Scientist: The target is a YlxR domain-containing protein from Corynebacterium. The site combines a helix near its C-terminus, the tail beyond it, and neighbouring loops and strands. The binder is a nanobody, numbered sequentially along its chain.

Target: MHRQGSTPVRKRTCIATRTRCSDTRMLRVVLRQDGASQDGSSKKEAVIIPDPSRSLPGRGAWIIPTAENFERARQRRAFERALRVSGKADTRQIGEYIESLESGSVTAT

Starting nanobody: QLQLVESGGGLVQAGGSMRLSCAASRNILNYIMGWHRQAPGKQRELVAKIALDIAKYADSVKGRFTISRDNTKNTVYLQMNSLKVEDTAVYYCAAGNLFKKETYWGQGTQVTVSS

The predicted pose of the binder on its target:
């Protein structure tokens, strides 16, 4: 039996725009698994972190990495809904990653 | 610690093509990878950068240069077409780690475009 050509491009829905796009153009984000606070407190605020290598375990969400999309997703709590987080999550690392992609240098400011 | 080694530079005539390579000592998937260049007497400037499959370019090289990466080889490439004498510079590979605010640089490779 003759099979046709190449593997299809993987597409995923962006949590900010609700459009399907090639996942090669999206940032995967996940809940941080270790949960430990840096100050040693048992505060339960979830932390959402970028996973550009797509290597971290757990449920992922996908976002086209623009400042506009980040702000929209943050304001609408799209990260929390997609990752099934109760309450508000810390998304600061996502914002910092996206800012670095839009800067005029390789490094963040 | 990330080490970067550039190769592929040399002498080329205007209008010609050249491909630069940057081999990294570790997996590059979590880095923003880029190329900068510095001509004599000038400041170092960004040429191109890539993260995920999103590439960005300086206006002076758009349409002529293409950045790409091969994550299985931990290598980033800069394909340079339609070269001009003004492209003569030392080209540096750079890697930015946003979580640690660290930047790693290679030693540079000379590109000389003759008319």
């Amino acid at each position: 039996m003759h099979r046709q050509g190449s593997t299809p491009v993987r597409k995923r829905t962006c949590i900010a725009t609700r459009t399907r796009c090639s996942d090669t153009r999206m940032l995967r984000v996940v809940l941080r698994q270790d949960g430990a606070s840096q100050d040693g407190s048992s505060k339960k605020e979830a932390v959402i972190i970028p996973d550009p290598s797509r290597s971290l375990p757990g449920r992922g969400a996908w976002i086209i990495p623009t400042a506009e999309n980040f702000e929209r997703a943050r304001q609408r709590r799209a990260f929390e809904r997609a990752l099934r987080v109760s309450g508000k999550a810390d998304t600061r690392q996502i914002g910092e990653y996206i800012e670095s992609l839009e800067s005029g240098s390789v490094t963040a400011t | 610690q990330l080490q970067l080694v550039e190769s592929g530079g040399g002498l080329v005539q205007a209008g010609g093509s050249m491909r630069l390579s940057c081999a990294a000592s570790r997996n590059i998937l979590n880095y923003i990878m880029g190329w900068h260049r510095q001509a004599p007497g000038k400041q170092r400037e960004l040429v191109a950068k890539i993260a995920l499959d999103i590439a960005k370019y300086a206006d002076s090289v758009k349409g002529r240069f293409t950045i790409s990466r091969d994550n299985t080889k931990n290598t980033v490439y800069l394909q340079m077409n339609s070269l001009k004498v003004e492209d003569t510079a030392v080209y540096y590979c750079a890697a930015g780690n946003l979580f640690k605010k660290e930047t790693y640089w290679g030693q540079g490779t000379q590109v000389t475009v003759s008319s």

Colleague: Every structure and binding outcome here comes from computation, with nothing measured. At the start, the binder's CDR1 loop meets target Ser53 and the helix. CDR2 reaches the helix end and a patch around target Arg25, while CDR3 touches target Pro50, Tyr97 and Thr107.

Scientist: Binder Asn30 hydrogen-bonds to the backbone and side chain of target Ser53. Would aspartate in place of Asn30 be a gain or a loss for binding?

Colleague: A predicted gain, so this becomes the running best. Aspartate has nearly the same shape and keeps both hydrogen bonds, and its charge may strengthen them. Elsewhere, binder Leu98 moves from target Tyr97 to Glu96, and binder Phe99 picks up that tyrosine.

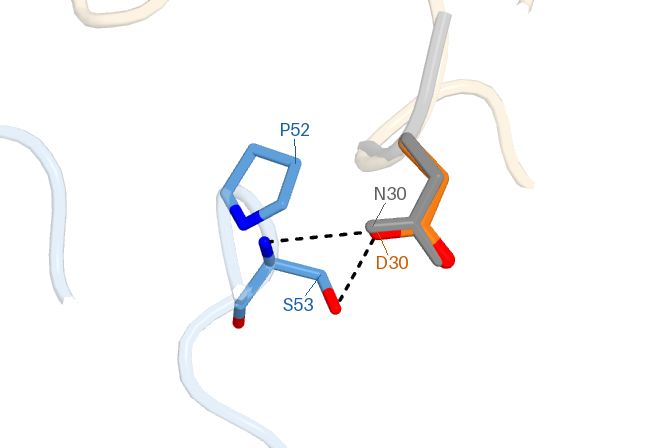
Aspartate in place of Asn30 near target Pro52 and Ser53, with the old side chain gray, the new one orange and target residues blue. Dashes in these pictures mark polar contacts in a single prediction; some don't hold up in repeat predictions, and the text doesn't count them.

Scientist: Binder Leu98 now touches target Glu96 and Ala108, and binder Phe99 touches target Pro50, Gln93, Glu96 and Tyr97. Rate valine in place of Leu98 together with proline in place of Phe99.

Colleague: Highly beneficial, by the prediction, and both carry forward. Val98 rests on target Glu96 and Tyr97, while Pro99 keeps only target Pro50. Binder Ile32 also reaches target Tyr97, and binder Lys101 forms a salt bridge with target Glu96. A less bulky, stiffer loop may fit the helix better, though neither mutation can take the credit alone.

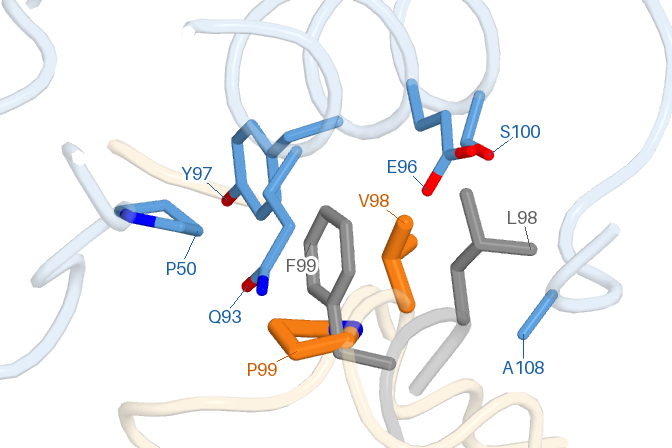
Valine in place of Leu98 and proline in place of Phe99, near target Pro50, Glu96 and Tyr97.

Scientist: Binder Asp30 bonds to target Ser53, touches target Pro52 and lies near the target's like-charged Asp51. Does tryptophan in place of Asp30 tend to improve or spoil binding?

Colleague: It is predicted to spoil it badly. The ring lies against target Pro52 and Ser53, but both hydrogen bonds disappear. They probably matter more than relief from the nearby charge.

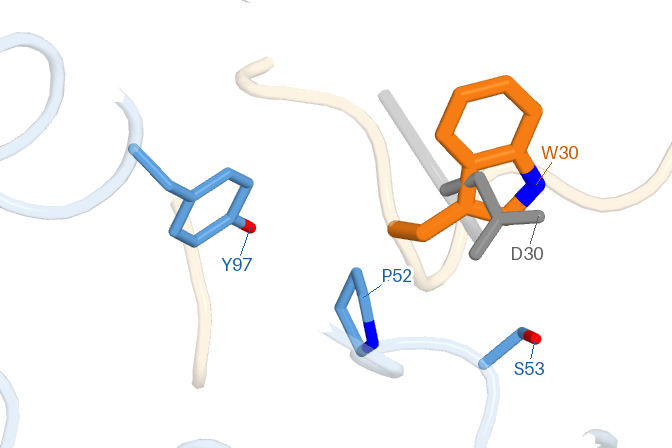
Tryptophan in place of Asp30, near target Pro52, Ser53 and Tyr97.

Scientist: Binder Leu29 leans on target Ser53. With phenylalanine in place of Leu29, does the variant lose or gain affinity relative to the running best?

Colleague: It loses a great deal of predicted affinity. Phenylalanine still touches that serine, but contacts with target Tyr97, Pro50 and Ala108 vanish elsewhere. The larger side chain may disturb how the nanobody sits.

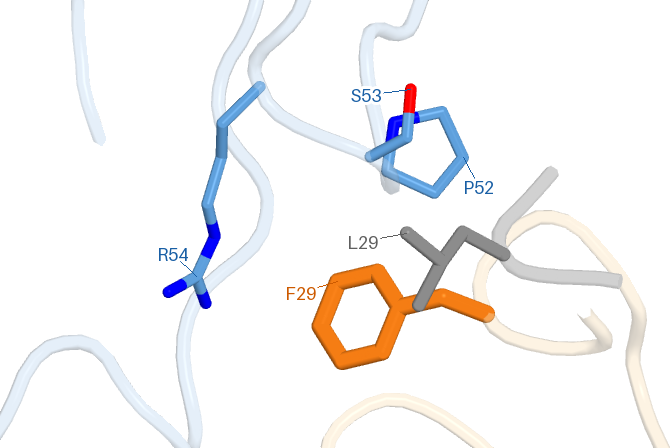
Phenylalanine in place of Leu29, near target Pro52, Ser53 and Arg54.

Scientist: Binder Asp53 hydrogen-bonds through its backbone to target Arg25. Evaluate serine in place of Asp53: better binder, worse binder, or equivalent?

Colleague: A worse binder, as modelled. The backbone bond survives, so the contacts don't explain the drop. One possibility is the loss of longer-range attraction between aspartate and that arginine.

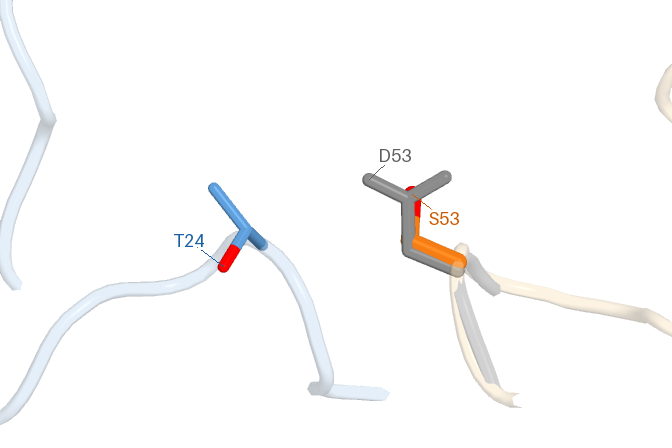
Serine in place of Asp53, near target Thr24.

Scientist: Binder Leu52 nestles against target Leu27, Pro52 and Tyr97. Would glutamine in place of Leu52 be a gain or a loss?

Colleague: A large predicted loss. Glutamine hydrogen-bonds to the backbone of target Pro52, but the nanobody shifts and the salt bridge to target Glu96 breaks. A polar amide seems a poor substitute for leucine on this hydrophobic patch.

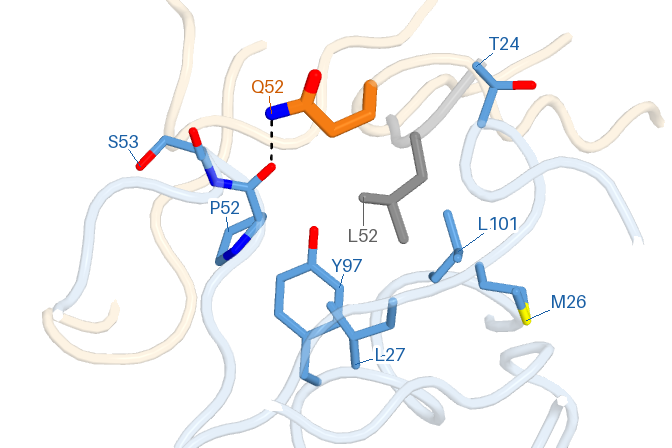
Glutamine in place of Leu52, near target Leu27, Pro52 and Tyr97.

Scientist: Binder Ile32 contacts target Tyr97, Ser100 and Leu101, and binder Val98 contacts target Glu96 and Tyr97. Rate histidine in place of Ile32 with asparagine in place of Val98.

Colleague: Very harmful, the prediction suggests. Both new residues touch only target Ser100, and binder Lys101 loses its salt bridge. These polar side chains probably cover the helix face less well, but their effects can't be separated here.

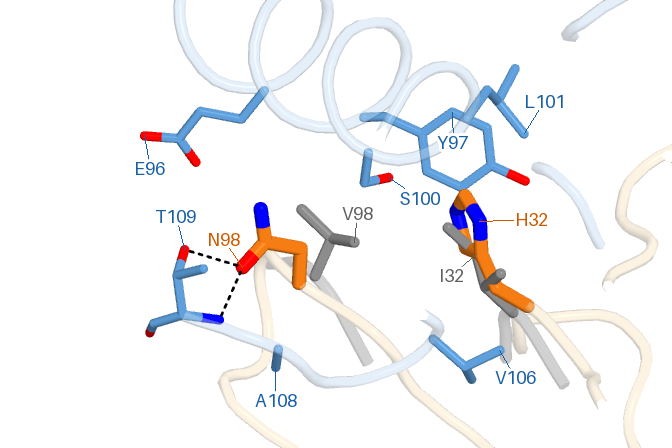
Histidine in place of Ile32 and asparagine in place of Val98, near target Glu96, Tyr97, Ser100 and Leu101.

Scientist: Binder Lys49 hydrogen-bonds to the target backbone at Ser100, Leu101, Ser103 and Ser105. Binder Ile54 sits against target Arg25 and Pro65. Does methionine in place of Lys49, with threonine in place of Ile54, improve or spoil binding?

Colleague: It is expected to spoil it severely. Met49 touches target Leu101 and Gly104 without those bonds, and Thr54 has no lasting contact. Lysine's positive tip suits the exposed carbonyls at a helix end, so its removal plausibly hurts, though either mutation could account for the drop.

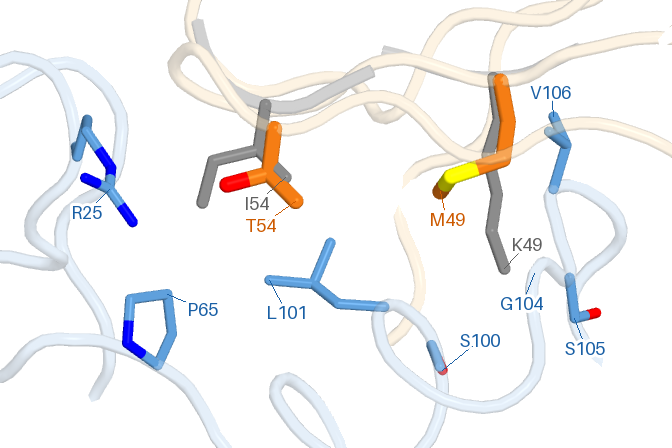
Methionine in place of Lys49 and threonine in place of Ile54, near target Arg25, Pro65, Leu101 and Gly104.

Scientist: Binder Leu52 lies on target Leu27, Pro52 and Tyr97, while binder Ala94 only grazes target Val106. With tyrosine in place of Leu52 and tryptophan in place of Ala94, is affinity lost or gained?

Colleague: Predicted affinity falls steeply. Trp94 presses on target Val106, but Tyr52 leaves the hydrophobic patch for target Thr24 and Arg54, hydrogen-bonding to the arginine. Either ring, or both, may be too bulky for the original fit.

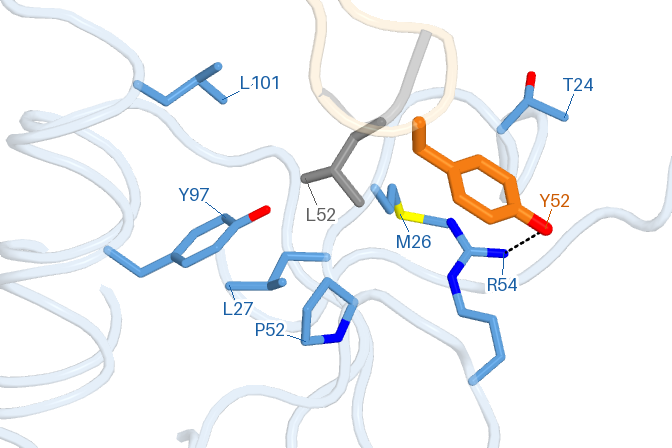
Tyrosine in place of Leu52, near target Thr24, Leu27, Pro52 and Arg54.

Scientist: Return to binder Ile54, against target Arg25 and Pro65. Evaluate tryptophan in place of Ile54: better, worse, or equivalent?

Colleague: Far worse, as computed. Tryptophan keeps both partners, adds target Ile64 and bonds to the backbone of target Arg25. However, binder Leu52 parts from target Tyr97. Making room for the ring may cost packing that the added contacts can't replace.

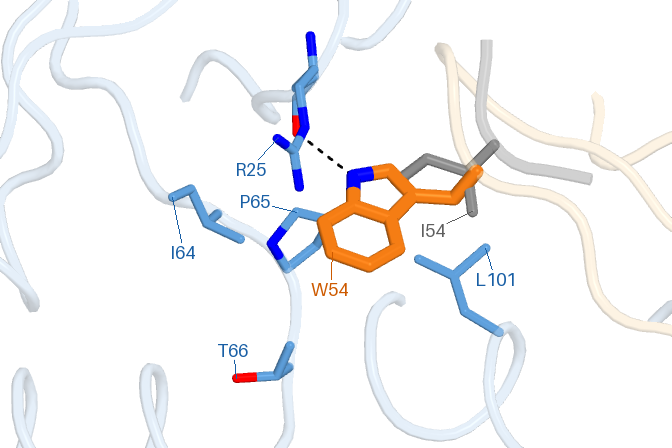
Tryptophan in place of Ile54, near target Arg25, Ile64 and Pro65.

Scientist: Binder Asn97 just brushes target Ala108. Would aspartate in place of Asn97 be a gain or a loss?

Colleague: Neither one, in the prediction, so asparagine stays. Aspartate finds no steady partner, and binder Pro99 comes off target Pro50. The mutated position probably contributes little to the interface.

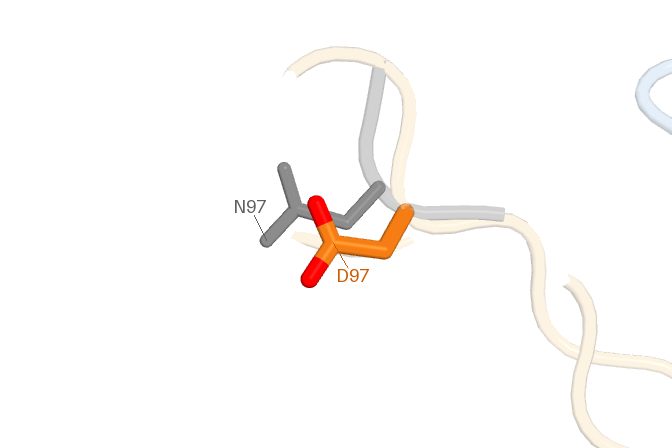
Aspartate in place of Asn97, with no target residue close enough to be drawn.

Scientist: Binder Ile32 covers target Tyr97, Ser100 and Leu101. Rate asparagine in place of Ile32.

Colleague: Harmful, most likely, going by the prediction. Asparagine hydrogen-bonds to target Ser100 but gives up the tyrosine and leucine, and binder Lys101 loses its salt bridge. A polar bond apparently can't repay the lost hydrophobic contact.

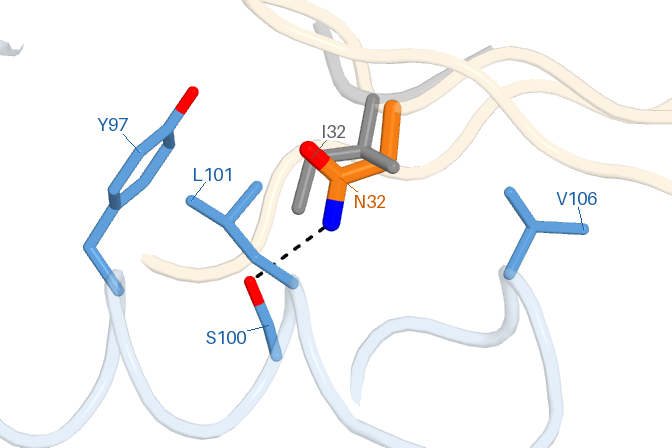
Asparagine in place of Ile32, near target Tyr97, Ser100 and Leu101.

Scientist: In the running best, binder Lys101 makes that salt bridge with target Glu96. Does aspartate in place of Lys101 tend to improve or spoil binding?

Colleague: It tends to spoil predicted binding. Aspartate has no consistent contact with the target. An acid can't replace lysine's attraction to glutamate, so the missing bridge is the likely cost.

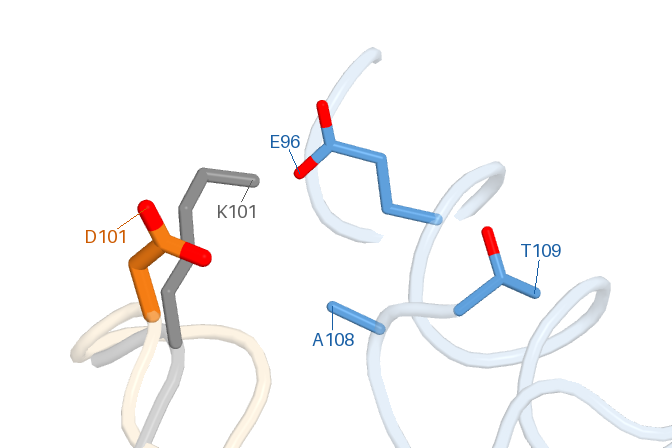
Aspartate in place of Lys101, near target Glu96, Ala108 and Thr109.

Scientist: Binder Ile54 spans target Arg25 and Pro65. With valine in place of Ile54, does the variant lose or gain affinity?

Colleague: Modelled affinity drops sharply. Valine, one carbon smaller, scarcely reaches the arginine and misses the proline, and binder Leu52 again leaves target Tyr97. Since tryptophan also fares badly, this spot seems to need a close match in size.

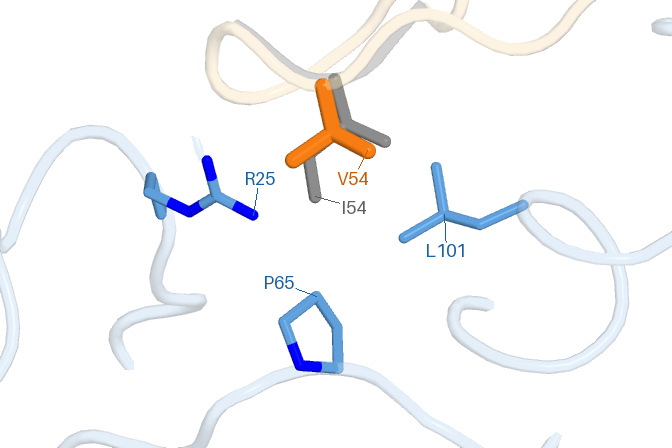
Valine in place of Ile54, near target Arg25, Pro65 and Leu101.

Scientist: Binder Ala51 lightly contacts target Tyr97 and Leu101, and binder Lys101 pairs with target Glu96. Evaluate valine in place of Ala51 with histidine in place of Lys101: better, worse, or equivalent?

Colleague: A far worse binder, as predicted. Its placement on the target is too uncertain for contacts to be read. Valine might crowd the helix, and mostly uncharged histidine might forfeit the salt bridge, but both are guesses.

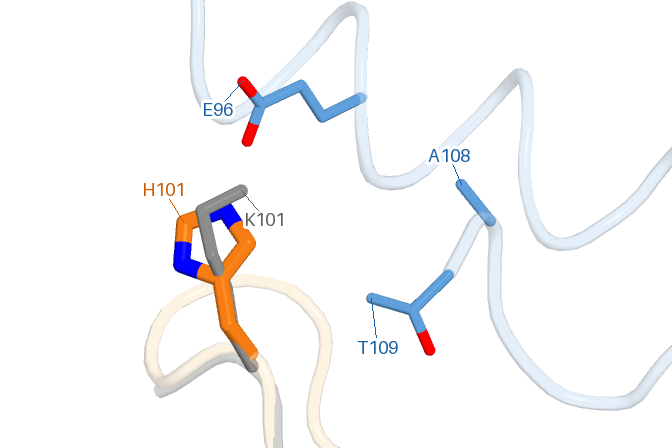
Histidine in place of Lys101, near target Glu96, Ala108 and Thr109.

Scientist: Binder Gly96 skims target Val106 and Ala108. Would asparagine in place of Gly96 be a gain or a loss?

Colleague: A computed gain, making this the running best. Asparagine only brushes target Ser100, while hydrogen bonds to the backbone of target Ser105 and Ala108 disappear elsewhere. The contacts don't account for the gain, though replacing a flexible glycine may steady CDR3.

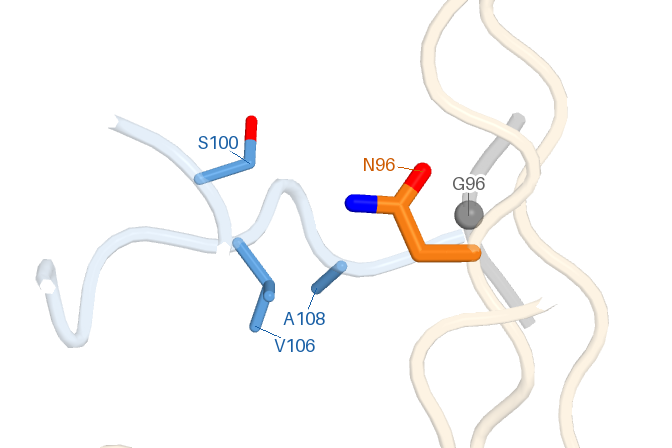
Asparagine in place of Gly96, near target Ser100, Val106 and Ala108.

Scientist: Binder Val98 still rests on target Glu96 and Tyr97. Rate aspartate in place of Val98.

Colleague: Very harmful to predicted binding. Aspartate loses that packing and puts a negative charge beside target Glu96. Binder Lys100 forms a salt bridge with the glutamate, but it apparently can't offset the repulsion and lost contact.

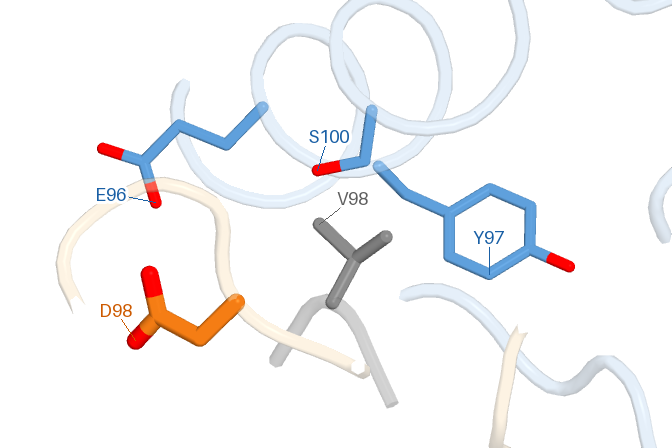
Aspartate in place of Val98, near target Glu96, Tyr97 and Ser100.

Scientist: Binder Leu52 now touches target Met26, Leu27, Pro52 and Tyr97, with binder Val98 on target Glu96 and Tyr97. Does isoleucine in place of Leu52, with lysine in place of Val98, improve or spoil binding?

Colleague: It seems to do neither in the prediction, so the running best stands. Ile52 keeps only target Met26 and Leu27. Lys98 lies along target Glu96 and Ser100 and forms a salt bridge with target Glu99. The new bridge may balance the lost packing, or each mutation may simply be tolerated.

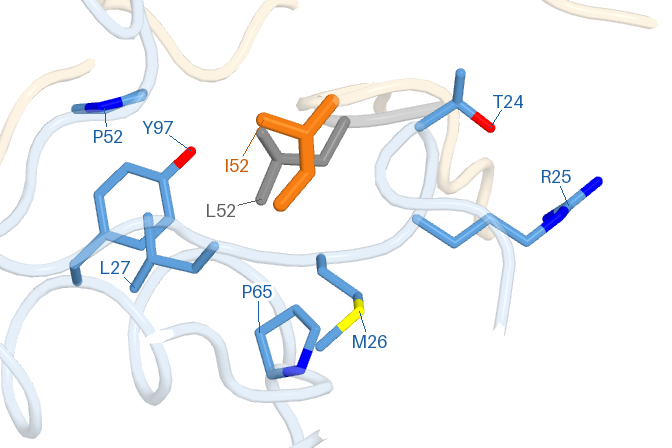
Isoleucine in place of Leu52, near target Met26, Leu27, Pro52 and Tyr97.

Scientist: Which variant is best overall?

Colleague: The one combining Asp30, Asn96, Val98 and Pro99. It is predicted to bind far better than the start, with a confidently modelled interface.

Final nanobody: QLQLVESGGGLVQAGGSMRLSCAASRNILDYIMGWHRQAPGKQRELVAKIALDIAKYADSVKGRFTISRDNTKNTVYLQMNSLKVEDTAVYYCAANNVPKKETYWGQGTQVTVSS

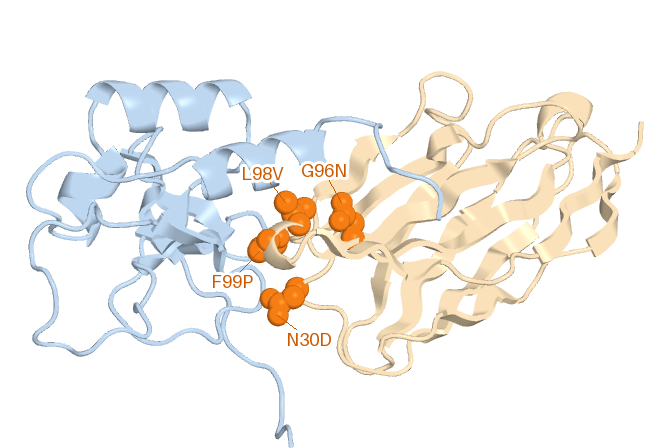
The whole final complex, with the target pale blue, the binder pale orange and the side chains that differ from the start as orange spheres.

Scientist: What does this target want from a binder?

Colleague: The predictions favor aliphatic side chains of well-matched size. Binder Ile32 and Val98 cover the helix around target Tyr97, binder Leu52 meets the patch around target Leu27, binder Ile54 fits against target Arg25 and Pro65, and binder Leu29 leans on target Ser53.

Around that packing, they favor binder Asp30 for hydrogen bonds to target Ser53, an acid at binder position 53, and binder Lys101 for its attraction to target Glu96, although that bridge isn't a steady feature of the final model. Binder Lys49 at the helix end and the Val98 and Pro99 pair also look valuable, on the evidence of paired mutations. Binder Asn96 helps for unclear reasons.

They disfavor aromatic rings at binder positions 29, 30 and 54, and possibly 52, along with shrinking binder Ile54, polar amides at binder positions 32 and 52, and acids at binder positions 98 and 101, near target Glu96.